The target is [ribosomal protein bS18]-alanine N-acetyltransferase from unclassified Candidatus Arthromitus.

Target sequence: MIDFKKIHVKKSNSSHINSIYLISKSNIKNSWSIESFNDDFNNIFSEYFSLMYENKIIGFISIWVIIDEVTITNISIHNEYKGIGLSNYLMDYLINNYDNYTILLEVRESNKIAINLYKKFKFKEIGRRNNYYKFPSEDAIIMKKF

Starting minibinder: MSIEELIKELVKLWAEYVDTKDEKILAEIFAVLAKLAELGATYYINDDEIRVYFDGGKGEFRLPARFPNQ

Computed backbone of the complex, before any changes:
């Protein structure tokens, strides 16, 4: 029973980082520590955006913006809100706000749901990093939107 | 090269070095770090990360070996 009129994306502030960490940790076995999220949030090229349901943080996307290139470093949706297309809100926000940028990401080769999402947003596979992910060990697919 | 151009090159080289452990790529990383130092930056590097600190407290950039997966 989600009221989609209450969903919006906003720039994250430092008070969001604990919720972002918990969302990532719940979805990813070897997610970053809270300290790593704080470090990345404070990187001069980093930008964080929270997916809000009213006042609740239900997802996020984090990027690096360097010259004309965006790298998606993290994207996650709260477990209780998955499976209803809410990642589209984050991807739409990114694409609309970074229209003139190339956008890069890395994703587990087994994550077919995410890969299909990125293909929907016109990302293409351009490469692979052998055994990039750990626990379990798995290749990363490198994807780019031109 | 600007600071931003050097950081973009550093990101590219680091990703390749983590994957290959090629000493020639490591040498290129140190050449980029030296150029950043000429522009007033300091840095720290180990097997897990590179950190670049810009002079006057203008900021910091941490480059991890791996992003959280998705």
């Amino acid at each position: 029973m989600i009221d989609f009129k209450k969903i919006h994306v906003k720039k994250s502030n430092s008070s969001h980082i604990n919720s972002i960490y918990l969302i990532s940790k719940s979805n990813i076995k070897n997610s970053w520590s809270i300290e790593s999220f704080n470090d990345d949030f404070n990187n001069i090229f980093s930008e964080y955006f929270s997916l809000m349901y009213e006042n609740k943080i239900i997802g996020f996307i984090s990027i690096w913006v360097i010259i004309d290139e965006v790298t998606i470093t993290n994207i996650s949706i709260h477990n209780e809100y998955k499976g209803i297309g809410l990642s589209n809100y984050l991807m739409d926000y990114l694409i609309n706000n970074y229209d003139n940028y190339t956008i890069l990401l890395e994703v587990r080769e087994s994550n077919k749901i995410a890969i299909n999402l990125y293909k929907k947003f016109k990302f293409k596979e351009i490469g692979r990093r052998n055994n990039y992910y750990k626990f379990p060990s798995e290749d990363a697919i490198i994807m780019k939107k031109f | 090269m600007s600071i931003e151009e050097l950081i973009k090159e550093l990101v590219k080289l680091w990703a390749e070095y983590v994957d290959t452990k090629d000493e020639k790529i490591l040498a290129e990383i140190f050449a980029v770090l030296a150029k950043l130092a000429e522009l007033g930056a300091t840095y720290y590097i180990n097997d897990d990360e590179i950190r670049v600190y810009f002079d006057g407290g203008k900021g910091e950039f941490r480059l991890p070996a791996r992003f959280p997966n998705q």

All structures and binding changes here are computed predictions, not measurements.

## Mutant 1: positions 62, 66 and 70

The binder takes R62→E, R66→V and Q70→A. R62 touches the target's D39 and N43, R66 its W32 and Y132, and Q70 its E106, V107, N111 and Y118. If tested, this mutant should come out far behind the starting design. No reliable pose emerges, though an acid beside D39 and lost side-chain hydrogen bonds are plausible causes.

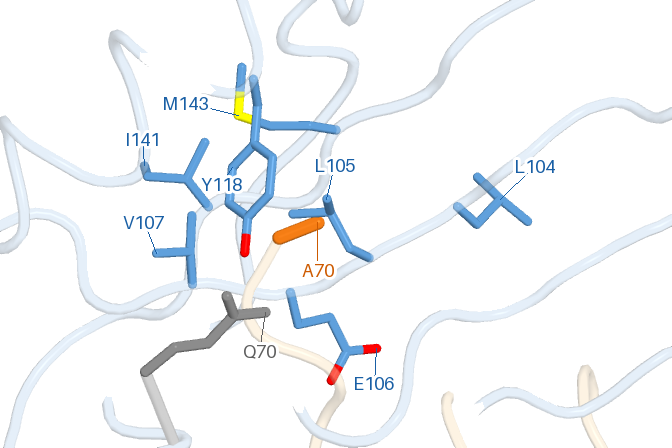
Q70→A overlaid on the earlier pose near target E106, V107 and Y118, with the old side chain gray, the new one orange and target residues blue. Dashes in these pictures mark polar contacts in a single prediction; the description keeps to bonds found in a majority of the models.

## Mutant 2: positions 4 and 61

E4→Y and F61→Y change residues that flank the target's F45; E4 also meets its I67, and F61 its N43 and W64. The predicted verdict is sharply reduced binding. With no dependable pose, it is only a guess that tyrosine's hydroxyl suits this greasy patch poorly.

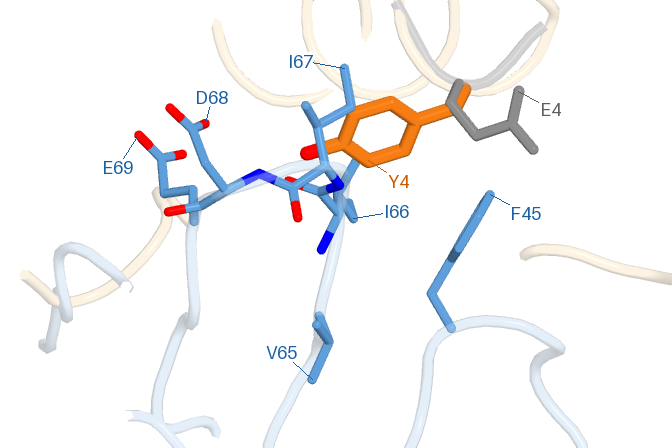
E4→Y overlaid on the earlier pose near target F45 and I67.

## Mutant 3: positions 4 and 67

E4→R comes with F67→Y, whose original ring nestles among the target's W32, W64, T71 and T73. Modelled binding is severely impaired. R4 keeps the glutamate's contacts with target F45 and I67, but Y67 retains only W64, suggesting that the pocket cannot accommodate a hydroxyl.

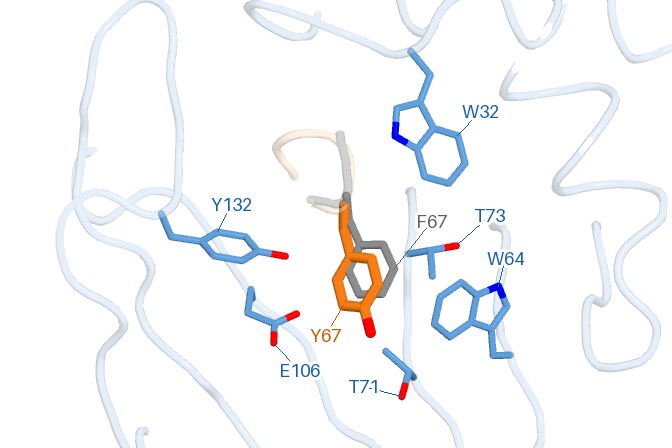
F67→Y among target W32, W64, T71 and T73.

## Mutant 4: positions 15, 65 and 68

The substitutions are A15→K, A65→R and P68→E. The alanines graze the target's R129 and Y132 respectively, while P68 rests on its W32 and N74. The computed interaction weakens. K15 and E68 form salt bridges with target E106 and R108, but these may not repay losing proline's rigidity and packing.

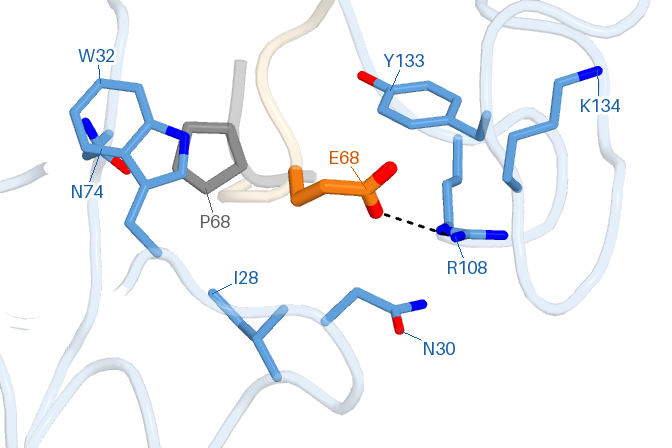
P68→E near target W32, N74 and R108.

## Mutant 5: positions 32, 39 and 60

V32→T and L39→E alter helix residues with no lasting target contact. E60→S alters a strand residue that hydrogen-bonds to the target's I44, backbone to backbone. The target is expected to find this a tighter partner, and it becomes the incumbent. The backbone bond persists and the binder's D19 settles against target R129, but the contacts do not reveal which substitution helps.

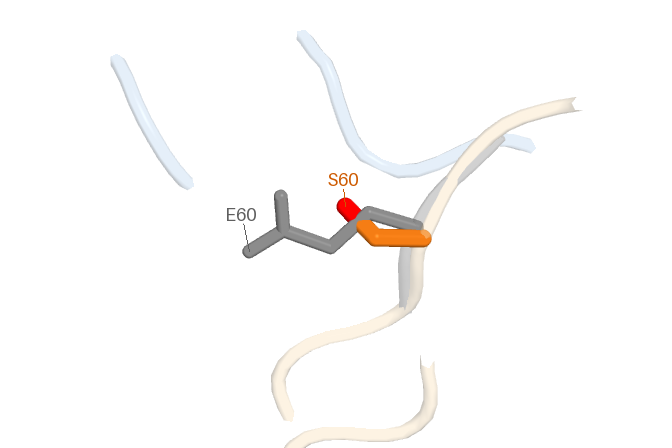
E60→S, with no target residue close enough to draw.

## Mutant 6: positions 7, 8 and 16

The first helix takes I7→H, K8→S and E16→M. I7 leans on the target's F45, K8 pairs with its D68 and E69, and E16 skims its R129. This binder is predicted to hold far more loosely than the incumbent. H7 still reaches F45, but S8 forms no salt bridges, probably loosening the helix from that acidic patch.

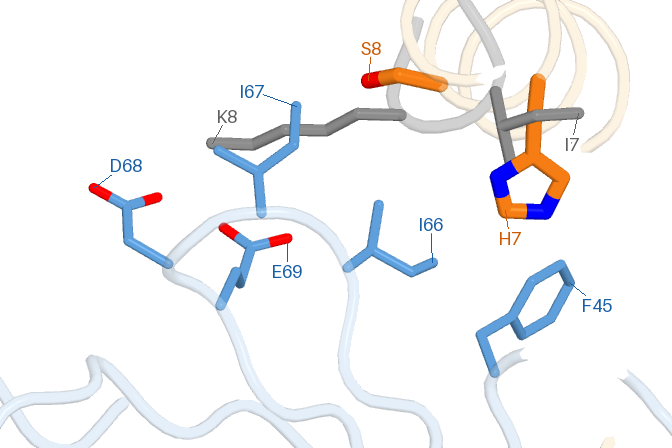
K8→S and I7→H near target F45, D68 and E69.

## Mutant 7: position 25

I25→T changes a second-helix residue that makes no consistent target contact. It should come out about level with the incumbent, which stays. T25 also sits clear of the target, which likely explains the tolerance.

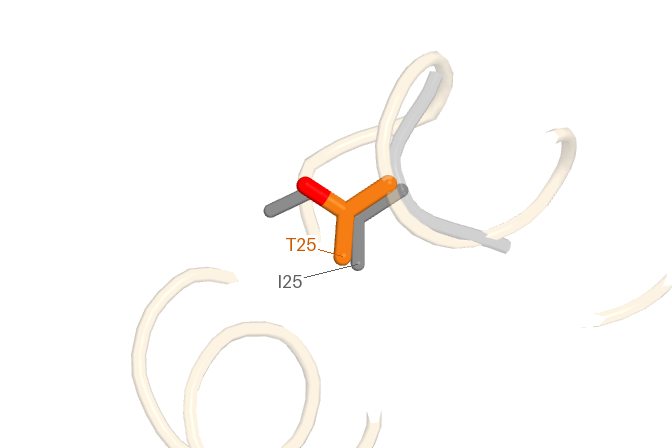
I25→T, with no target residue close enough to draw.

## Mutant 8: position 59

G59→H adds a side chain where glycine only brushes the target's I44. The computed verdict is improved binding, making this the new incumbent. H59 and the binder's F61 now both press on I44. Covering that hydrophobic side chain seems to outweigh lost packing elsewhere, including F61's against target W64.

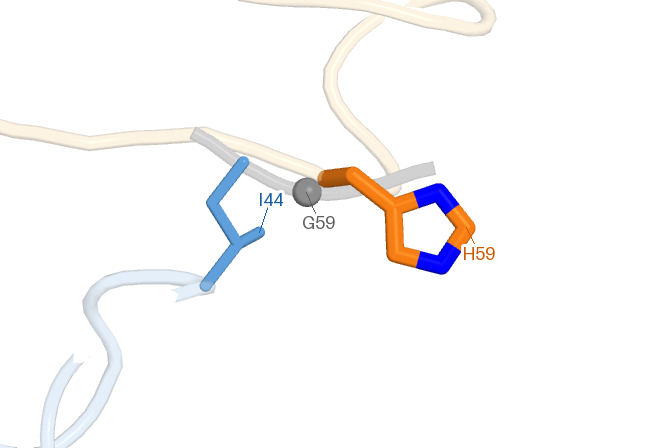
G59→H beside target I44.

## Mutant 9: positions 60, 63 and 67

This mutant combines S60→M, L63→I and F67→P. S60 bonds to the backbone of the target's I44, L63 lies against its W64, and F67 fills the pocket beside W64. Predicted binding is impaired. M60 keeps the backbone bond, but I63 hardly reaches W64 and P67 touches only target Y132, so lost hydrophobic packing is the likely cost.

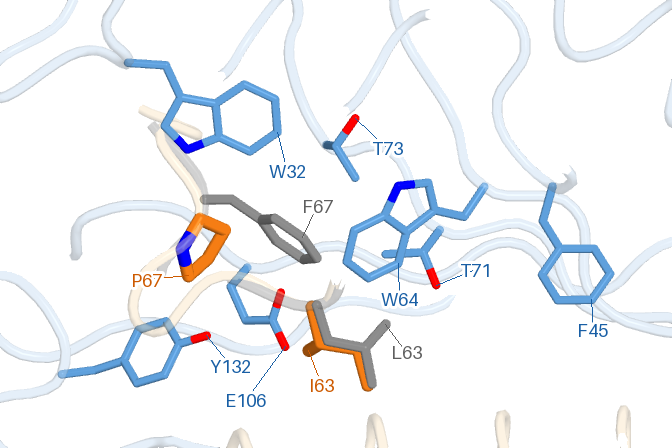
F67→P and L63→I near target W32, W64 and Y132.

## Mutant 10: position 54

F54→L shrinks a strand residue that now only skims the target's I44. The modelled interaction is essentially preserved, and the incumbent stays. Leucine makes the same glancing contact, so the ring appears dispensable.

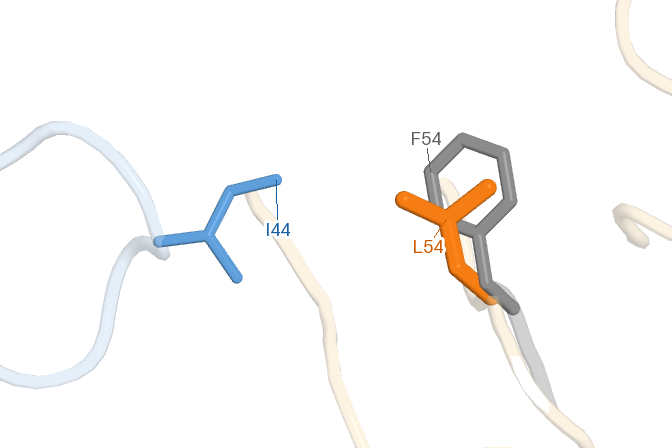
F54→L beside target I44.

## Mutant 11: positions 7 and 54

F54→L, at the edge of the target's I44, returns with I7→L, where isoleucine rests on target F45. The target should find this a much looser partner than the incumbent. Since F54→L alone is neutral, I7→L is the likely cause. L7 still meets F45, so the contacts leave the loss unexplained.

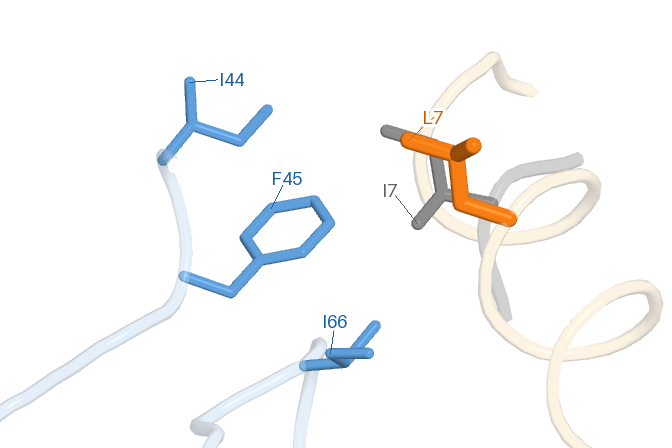
I7→L near target I44, F45 and I66.

## Mutant 12: positions 19, 60 and 64

Here the substitutions are D19→E, S60→D and P64→S. D19 forms a salt bridge with the target's R129, S60 pairs with its I44 backbone, and P64 sits against its W32 and W64. The binder is expected to bind much more loosely. E19 and D60 preserve those interactions, whereas S64 leaves both tryptophans, pointing to the proline's loss.

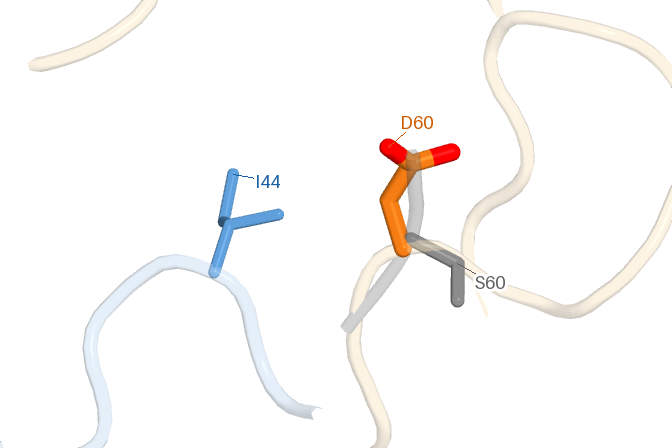
S60→D beside target I44.

## Mutant 13: positions 53 and 65

Y53→F changes a strand residue with no stable target contact, and A65→P a loop residue grazing the target's Y132. This mutant should come out ahead, and it takes over as incumbent. Neither side chain gains contacts, but the binder's N69 now engages target T73, N74 and E106. Proline may stiffen the tail in a useful shape, though its effect cannot be separated from F53's.

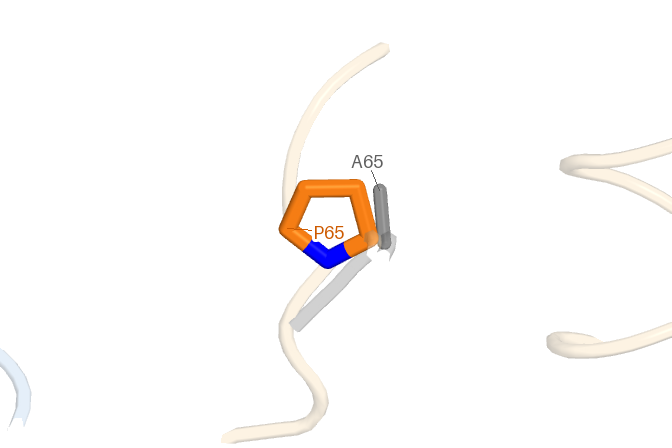
A65→P, with no target residue close enough to draw.

## Mutant 14: position 67

F67→K puts a charge where the ring sits among the target's W32, W64, T71 and T73. The predicted verdict is reduced binding. Lysine keeps much of the packing and forms a salt bridge with target E106, but loses W32. The pocket apparently values an aromatic ring over a charge pair.

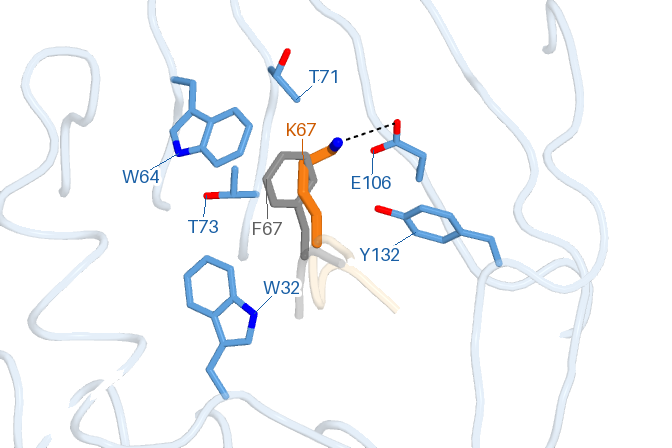
F67→K among target W32, W64 and E106.

## Mutant 15: positions 51, 61 and 68

R51→K, F61→Y and P68→A arrive together. R51 pairs with the target's D39, F61 covers its N43, I44 and F45, and P68 meets its W32 and N74. Computed binding is badly impaired, with no trustworthy pose. Mutant 2 shares both F61→Y and this result, casting suspicion on the hydroxyl without isolating it.

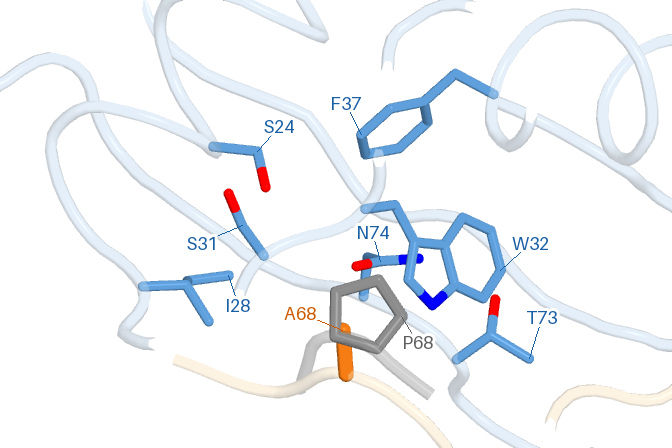
P68→A overlaid on the earlier pose near target W32 and N74.

## Mutant 16: position 19

D19→S shortens a residue lying against the target's R129. The predicted interaction is about unchanged, so the incumbent remains. Serine only brushes target R129 and N130, suggesting that this contact contributes little.

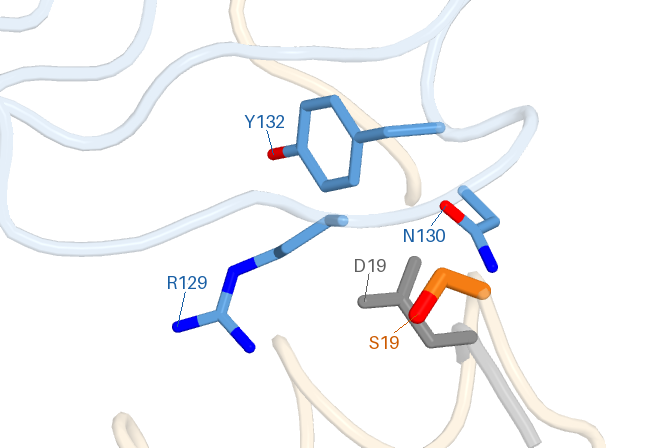
D19→S near target R129 and N130.

## Mutant 17: positions 8, 61 and 67

K8→R modifies the partner of the target's D68. F61→L and F67→V remove rings from its I44–F45 patch and its tryptophan-lined pocket, respectively. The target is predicted to find this a far looser partner. R8 adds a salt bridge to target E69, but L61 loses I44 and V67 keeps only target Y132. The smaller side chains probably leave too much surface uncovered.

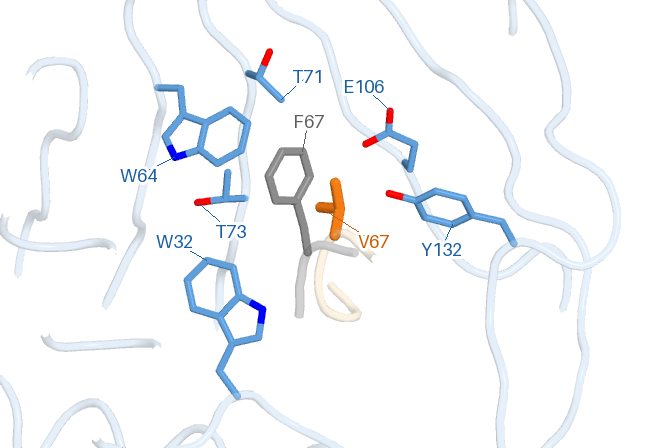
F67→V near target W32, W64 and Y132.

## Mutant 18: positions 59, 67 and 69

This mutant carries H59→L, F67→K and N69→G. H59 covers the target's I44, F67 occupies its pocket, and N69 hydrogen-bonds to its T73, I75, E106, Y118 and Y133. The binder should bind far more loosely. L59 still covers I44, but G69 loses those bonds, plausibly compounding the cost of F67→K alone.

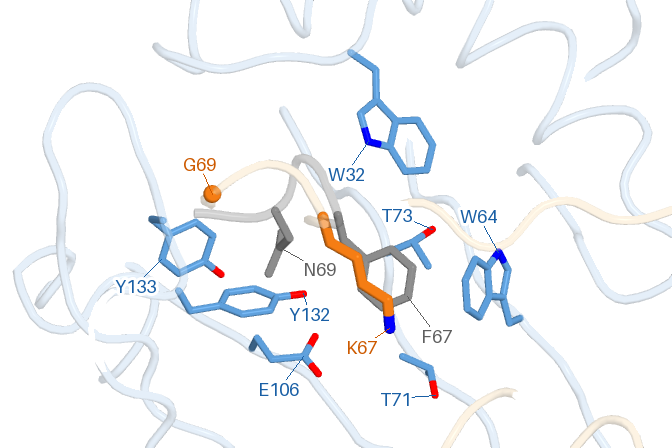
F67→K and N69→G near target W32, T73, E106 and Y133.

## Mutant 19: positions 11, 60 and 69

V11→L, S60→R and N69→H change residues that meet the target's W64, its I44 backbone and the polar groups around its T73, respectively. This mutant should finish far behind the incumbent. L11 and R60 keep those contacts, while H69 bonds only to target E106's backbone. Histidine likely cannot reproduce asparagine's hydrogen-bond geometry.

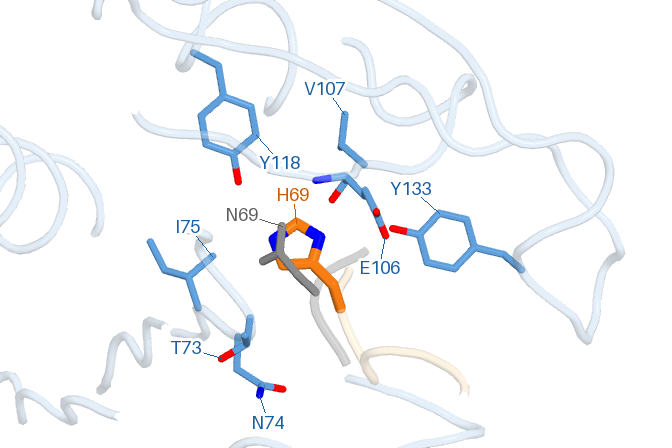
N69→H near target T73, I75, E106 and Y118.

## What this target wants

The best design is mutant 13, carrying V32→T, L39→E, Y53→F, G59→H, E60→S and A65→P. It is predicted to bind far better than the start, with a confidently modelled interface.

Final sequence: MSIEELIKELVKLWAEYVDTKDEKILAEIFATLAKLAEEGATYYINDDEIRVFFDGGKHSFRLPPRFPNQ

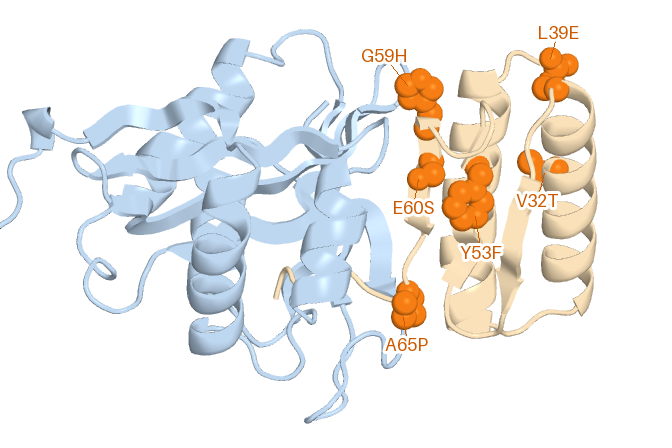
The final complex, with the target pale blue, the binder pale orange and changed side chains as orange spheres.

The predictions favor a binder strand paired with the target's I44 backbone at position 60, flanked by H59 covering I44 and F61 covering I44 and F45. In the first helix, they favor isoleucine at 7 against target F45 and a positive charge at 8 facing target D68. The binder's R51 and R62 suit the acidic target D39, though neither is changed alone.

In the tail, the predictions favor phenylalanine at 67, with L63, P64 and P68 completing the packing on the target's W32 and W64. They also favor the binder's P65 and hydrogen-bonding amides at 69 and 70, although this evidence comes from combined substitutions.

Binder positions 19, 25 and 54 appear tolerant. The changes to avoid are adding hydroxyls to F61 or F67, shrinking those rings, and trading the tail's packing for salt bridges.